The target is a bacterial heavy-metal-associated domain-containing protein.

Target sequence: MKKINIEVGGMTCEHCVARVTKFVKNVKGVVDVNTSLKENKSYIEANDDVSVDSIKSAIEDAGYKPGKYEIK

Starting nanobody, numbered sequentially along the chain: EVQLQESGGGLVQAGGSLRLSCAASGRTSSIKGMGWFRQAPGKEREFVAEIFRKNGITYYADSVKGRFTISRDNAKNTVYLQMNSLKPEDTAVYYCAAIPETSPTYKYWGQGTQVTVSS

Folding the sequences together gives this model.
């Protein structure tokens, strides 16, 4: 289990947050997602084999811009 | 350019059902998602539901979860809103809308269809 915190550019409303959350949660192996409009970040808990690239792709598919990330 | 045409609105008693349709025409390959909004008299337009082409992901407003279902017919470039267990507070003009590939926001809008739910 690992935690990925990633910047998400272009979110302007709670609907944006909900959309990002849904797209990231659809990635196989993601367990939990908390997306913050205030911080422009998504806090992700996922299985160890989930790649950050999969998370970035999900954010892009939702129409937003992935940025800097941390794995904890 | 994309054109959206709603149909299926009408008058229905509380507890009843209606199915709305929205047909998209024009440059429909440039649309990544479609959705429904509604506006009751004297109120602001509010989000109802959306569905995305690539992954089929849907999202619903809390006020309609469990009662409304959005679906998509890829072959016809048409989305549907199945509205069950209708309430008088669902009375509104329902608008179809579309999100282009190049934007996270709804850029194309239909003319609206009236849904009236009597008590």
């Amino acid at each position: 289990m690992k935690k990925i915190n990633i910047e998400v550019g272009g979110m302007t409303c709670e609907h944006c947050v909900a959309r990002v959350t849904k797209f990231v949660k659809n990635v196989k192996g993601v367990v939990d997602v908390n997306t913050s409009l205030k911080e422009n970040k998504s806090y992700i808990e996922a299985n160890d084999d989930v790649s950050v690239d999969s998370i970035k792709s999900a954010i892009e598919d939702a129409g937003y811009k992935p940025g800097k990330y941390e794995i904890k | 350019e994309v054109q959206l045409q709603e149909s299926g609105g009408g008058l229905v008693q509380a507890g009843g059902s209606l199915r709305l349709s929205c047909a998209a025409s024009g440059r429909t390959s440039s649309i990544k998602g479609m959705g429904w909004f509604r506006q009751a008299p004297g109120k602001e337009r509010e989000f109802v539901a959306e569905i995305f082409r690539k992954n089929g992901i849907t999202y619903y407003a809390d006020s309609v979860k469990g009662r409304f279902t959005i679906s998509r017919d890829n072959a016809k470039n048409t989305v549907y809103l199945q509205m069950n267990s209708l309430k008088p507070e669902d009375t509104a003009v329902y608008y179809c809308a579309a999100i282009p590939e190049t934007s996270p926001t709804y850029k194309y809008w239909g003319q609206g269809t009236q849904v009236t739910v009597s008590s």

All structures and binding outcomes here are computed predictions, not laboratory measurements.

Is it correct to say that the p.Glu50Tyr/p.Tyr106Asp mutant outperforms the starting design, the initial reference, in binding the target? Incorrect; it is predicted to underperform. In the reference, Glu50 of the binder's CDR2 hydrogen-bonds to target His15 and forms a salt bridge with target Arg19, which Tyr106 of CDR3 only grazes. The mutant cannot be placed on the target with confidence, and this result alone does not separate the two substitutions.

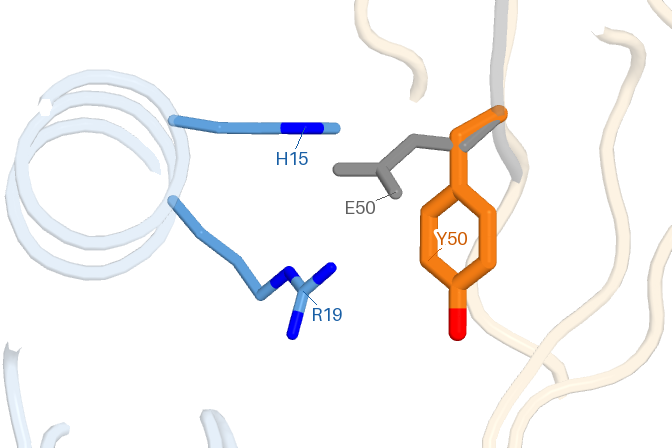
The p.Glu50Tyr substitution, overlaid on the reference pose near His15 and Arg19, with the old side chain gray, the new one orange and target residues blue. Each close-up shows one of several predicted models, with close polar atoms joined by dashes; the text follows the consensus of the predictions, so the two can differ.

Describe how the p.Tyr106Asp mutant binds the target compared with the reference. It is predicted to bind more weakly. An aspartate near target Arg19 might seem attractive, but no reliable pose emerges. The tyrosine's faint contact does little to explain this; its ring may instead support the shape of CDR3.

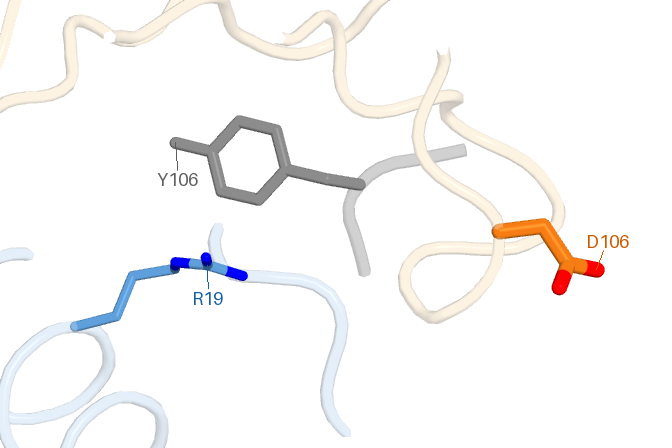
The p.Tyr106Asp substitution, overlaid on the reference pose near target Arg19.

Does p.Glu50Tyr alone improve binding to the target? No, it makes predicted binding worse, and the binder's placement becomes uncertain. Tyrosine can hydrogen-bond, but it is bulky and neutral, so it probably cannot replace a carboxylate that serves both His15 and Arg19 of the target. Each half of the double mutant is therefore unfavorable by itself.

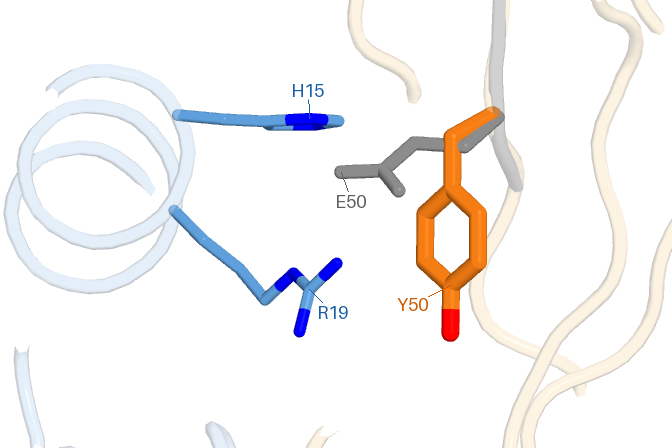
The p.Glu50Tyr substitution, overlaid on the reference pose near target His15 and Arg19.

Predict the consequence of p.Gly33Ala for target engagement. Probably weaker engagement, with no dependable pose. Gly33 in the binder's CDR1 has no consistent contact with the target, so no lost interaction accounts for this. The site may need glycine's backbone freedom or lack room for a methyl group.

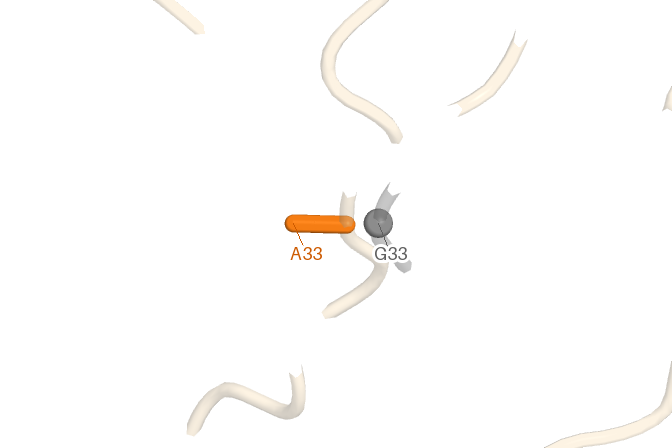
The p.Gly33Ala substitution, with no target residue near enough to show.

How does p.Lys32Arg alter the way the binder recognizes the target? Predicted recognition improves, and this mutant becomes the reference. Lys32 in CDR1 merely brushes target Asp61, Ala62 and Gly63, where a helix gives way to a loop. Arg32 hydrogen-bonds to the backbone of target Glu60 and Asp61 and rests against Gly63. Its flat guanidinium group, rich in hydrogen-bond donors, plausibly suits the exposed carbonyls at a helix end.

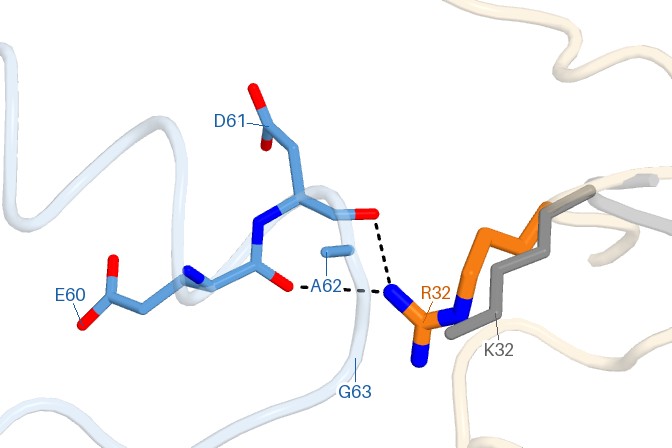
The p.Lys32Arg substitution beside target Glu60, Asp61, Ala62 and Gly63.

True or false: relative to the reference, p.Ile99Met would favor binding to the target. True, by prediction, and the substitution is carried forward. Both residues at this CDR3 position make only glancing contact with target Arg19. Meanwhile, binder Arg32 loses its hydrogen bond to target Glu60, and binder Tyr59 stops packing against target Lys22. The contacts thus leave the gain unexplained, though flexible, unbranched methionine may fit the loop better.

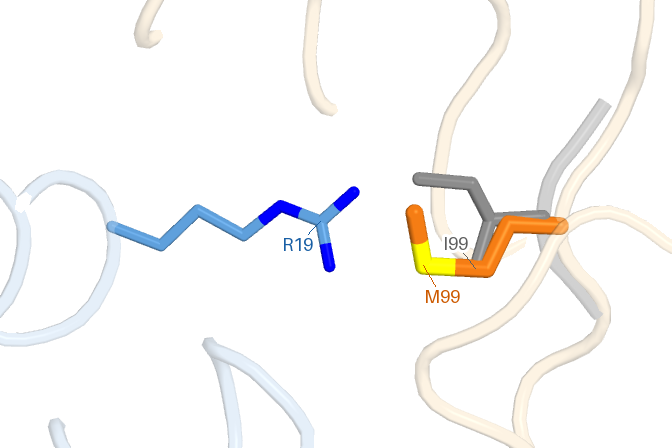
The p.Ile99Met substitution beside target Arg19.

Is it correct to say that the p.Arg32Asp mutant outperforms the reference? Incorrect; it is predicted to underperform badly. Arg32 hydrogen-bonds to the backbone of target Asp61 and lies against Gly63, whereas the mutant finds no convincing pose. Aspartate is short, cannot donate that bond and probably brings unwelcome negative charge toward target Glu60 and Asp61.

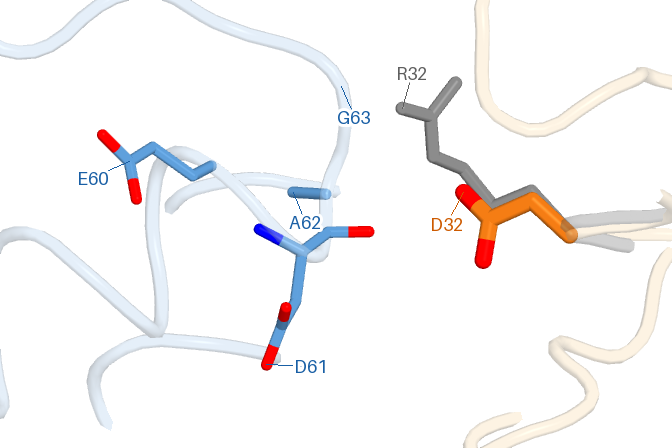
The p.Arg32Asp substitution, overlaid on the reference pose near target Glu60, Asp61, Ala62 and Gly63.

Describe how the p.Glu50Ile/p.Ile57Thr mutant binds compared with the reference. It is predicted to bind far more weakly, without a trustworthy pose. Isoleucine at 50 cannot reproduce glutamate's polar bonds to target His15 and Arg19. Threonine at 57, also in CDR2, offers less nonpolar surface than the isoleucine that packs against target Lys22, Phe23 and Asn26. Either change could hurt, and their shares are unknown.

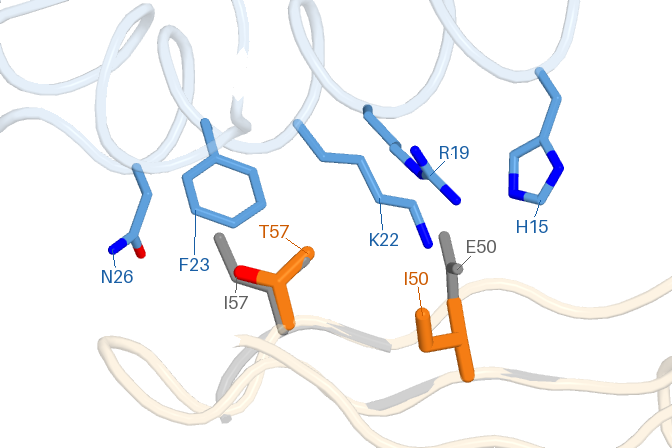
The p.Glu50Ile/p.Ile57Thr substitutions, overlaid on the reference pose near target His15, Arg19, Lys22, Phe23 and Asn26.

Does p.Asn55Ile/p.Tyr59Thr improve binding to the target? No, it makes predicted binding much worse. In CDR2, Asn55 packs against target Phe23, while Ile55 meets Asn26 instead. Tyr59 covers target His15 and Ala18, while Thr59 only skims Lys22. Binder Arg32 also loses its hydrogen bond to the Asp61 backbone. Removing the aromatic ring is a plausible cause, but neither substitution is isolated here.

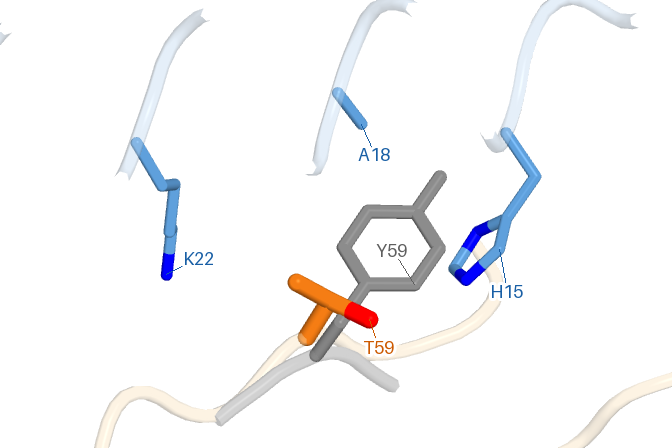
The p.Tyr59Thr substitution beside target His15, Ala18 and Lys22.

Predict the consequence of p.Arg32Asn for target engagement. Probably weaker engagement. Asn32 just reaches target Asp61, keeping neither arginine's backbone hydrogen bond nor its packing on Gly63. Binder Lys54 also stops packing against Asp61. Asparagine can donate hydrogen bonds, but it seems too short to do so here, and it lacks the positive charge.

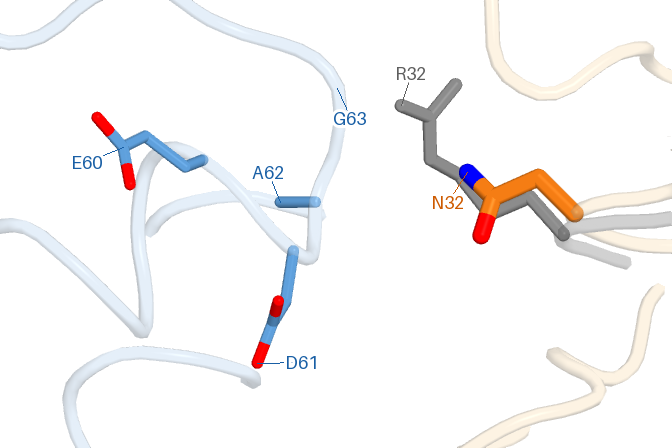
The p.Arg32Asn substitution beside target Glu60, Asp61, Ala62 and Gly63.

How does p.Ser29Phe/p.Pro100Asp alter the way the binder recognizes the target? Recognition is predicted to improve, and both substitutions join the reference. Neither position 29 in CDR1 nor position 100 in CDR3 touches the target steadily, before or after. An indirect effect on loop shape is possible, but the contacts offer no explanation, and neither substitution can take the credit alone.

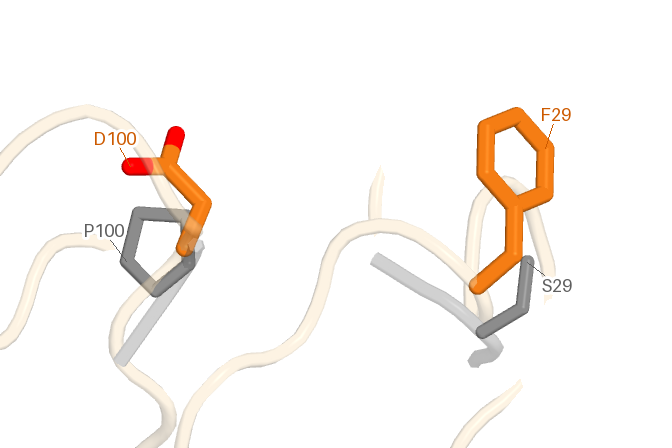
The p.Ser29Phe/p.Pro100Asp substitutions, with no target residue near enough to show.

True or false: relative to the reference, p.Arg32Lys would favor binding. False; it is predicted to disfavor binding strongly. In the current reference, Arg32 packs against target Gly63, though its backbone hydrogen bond is no longer evident. The restored lysine again only brushes target Asp61, Ala62 and Gly63. Since both residues are positive, arginine's reach and flat end appear to matter beyond charge.

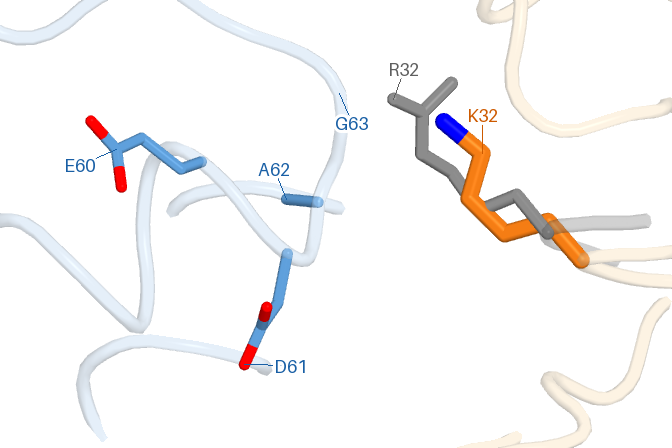
The p.Arg32Lys substitution beside target Glu60, Asp61, Ala62 and Gly63.

Is it correct to say that the p.Arg32Leu/p.Lys54Asn mutant outperforms the reference? Incorrect; its predicted binding falls far short. Leu32 trades packing on target Gly63 for slight contact with Asp61, Ala62 and Gly63. In CDR2, Lys54 packs against target Asp61 and forms a salt bridge with it, whereas Asn54 makes no lasting contact. Removing both positive charges from this acidic patch probably hurts, although the cost of losing Lys54 alone is unknown.

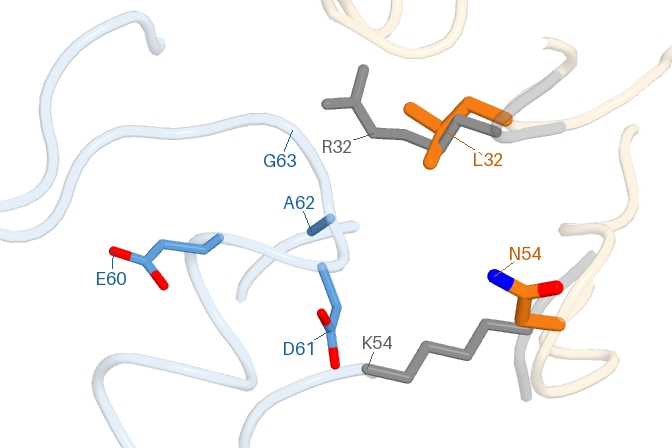
The p.Arg32Leu/p.Lys54Asn substitutions beside target Glu60, Asp61, Ala62 and Gly63.

Describe how the p.Tyr59Ser mutant binds compared with the reference. It is expected to bind much more weakly. Ser59 gives up the packing on target His15 and Ala18 and only grazes Lys22. Binder Glu50 loses its hydrogen bond to His15, and new packing of binder Met99 against target Arg19 does not compensate. As with threonine, a small hydroxyl-bearing side chain seems a poor substitute for the ring, which may also help position His15 for Glu50.

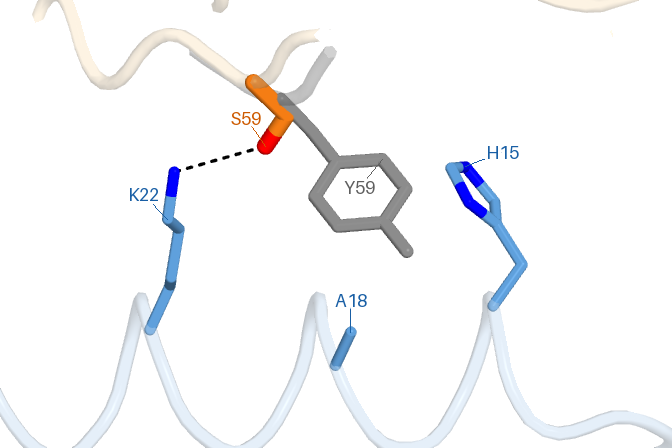
The p.Tyr59Ser substitution beside target His15, Ala18 and Lys22.

Does p.Phe52Gly/p.Lys54Tyr improve binding to the target? No, predicted binding is far worse, and the pose becomes unreliable. Phe52 in CDR2 lies against target Arg19 and Phe23, and glycine has no side chain to fill that space. Tyrosine at 54 cannot keep lysine's salt bridge to target Asp61. Both losses are plausible causes, and they cannot be told apart.

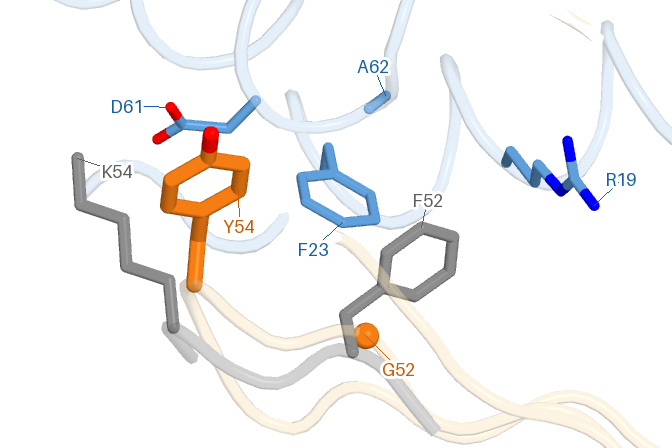
The p.Phe52Gly/p.Lys54Tyr substitutions, overlaid on the reference pose near target Arg19, Phe23, Asp61 and Ala62.

Predict the consequence of p.Phe52Trp for target engagement. Probably weaker engagement. Tryptophan packs against the same target residues as phenylalanine, Arg19 and Phe23, so the contacts do not reveal why. The larger ring system may fit less comfortably, which would suggest a site sized for phenylalanine.

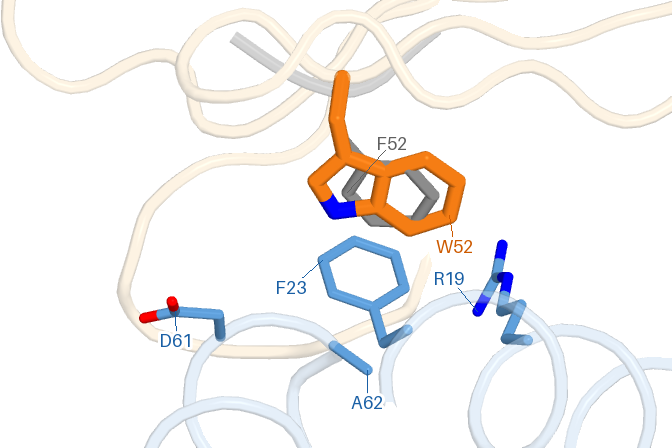
The p.Phe52Trp substitution beside target Arg19, Phe23, Asp61 and Ala62.

The best design overall carries p.Ser29Phe/p.Lys32Arg/p.Ile99Met/p.Pro100Asp. It is predicted to bind far better than the starting nanobody, with moderate confidence in the modelled interface.

Final sequence: EVQLQESGGGLVQAGGSLRLSCAASGRTFSIRGMGWFRQAPGKEREFVAEIFRKNGITYYADSVKGRFTISRDNAKNTVYLQMNSLKPEDTAVYYCAAMDETSPTYKYWGQGTQVTVSS

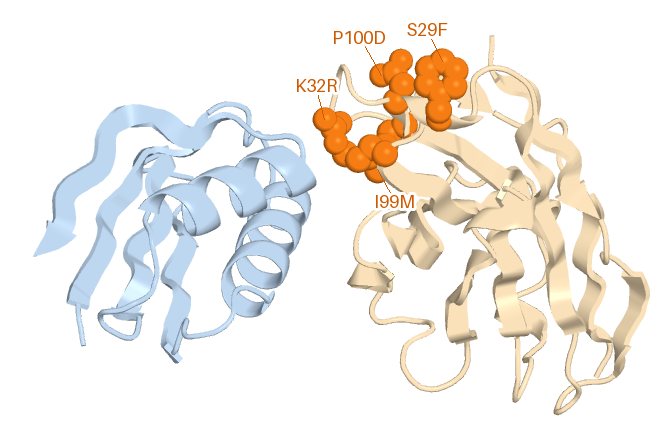
The final complex, with the target pale blue, the binder pale orange and side chains that differ from the start as orange spheres.

The predictions favor a binder that covers the target's helical face from His15 to Asn26, chiefly through CDR2. They favor glutamate at binder position 50 to pair with His15 and Arg19, phenylalanine at 52 against Arg19 and Phe23, and tyrosine at 59 over His15 and Ala18. Binder Asn55 and Ile57 add packing around Phe23, though neither is tested alone. Framework Phe47 rests on target His15, the backbones of binder Thr58 and Pro104 hydrogen-bond to target Lys22 and Arg19 respectively, and Pro104 also packs against target Gly63 and Tyr64.

At the target's acidic helix end, the models favor long, positive side chains: arginine specifically at 32, lying against Gly63, with Lys54 retained to pair with Asp61. They also favor Met99 and the Phe29/Asp100 pair, for reasons the contacts do not show. They disfavor shorter or acidic residues, and even lysine, at 32, bulky neutral replacements for Glu50, small side chains at 59 and a larger ring at 52. Binder Gly33 and Tyr106 also appear worth keeping, despite having little or no contact with the target.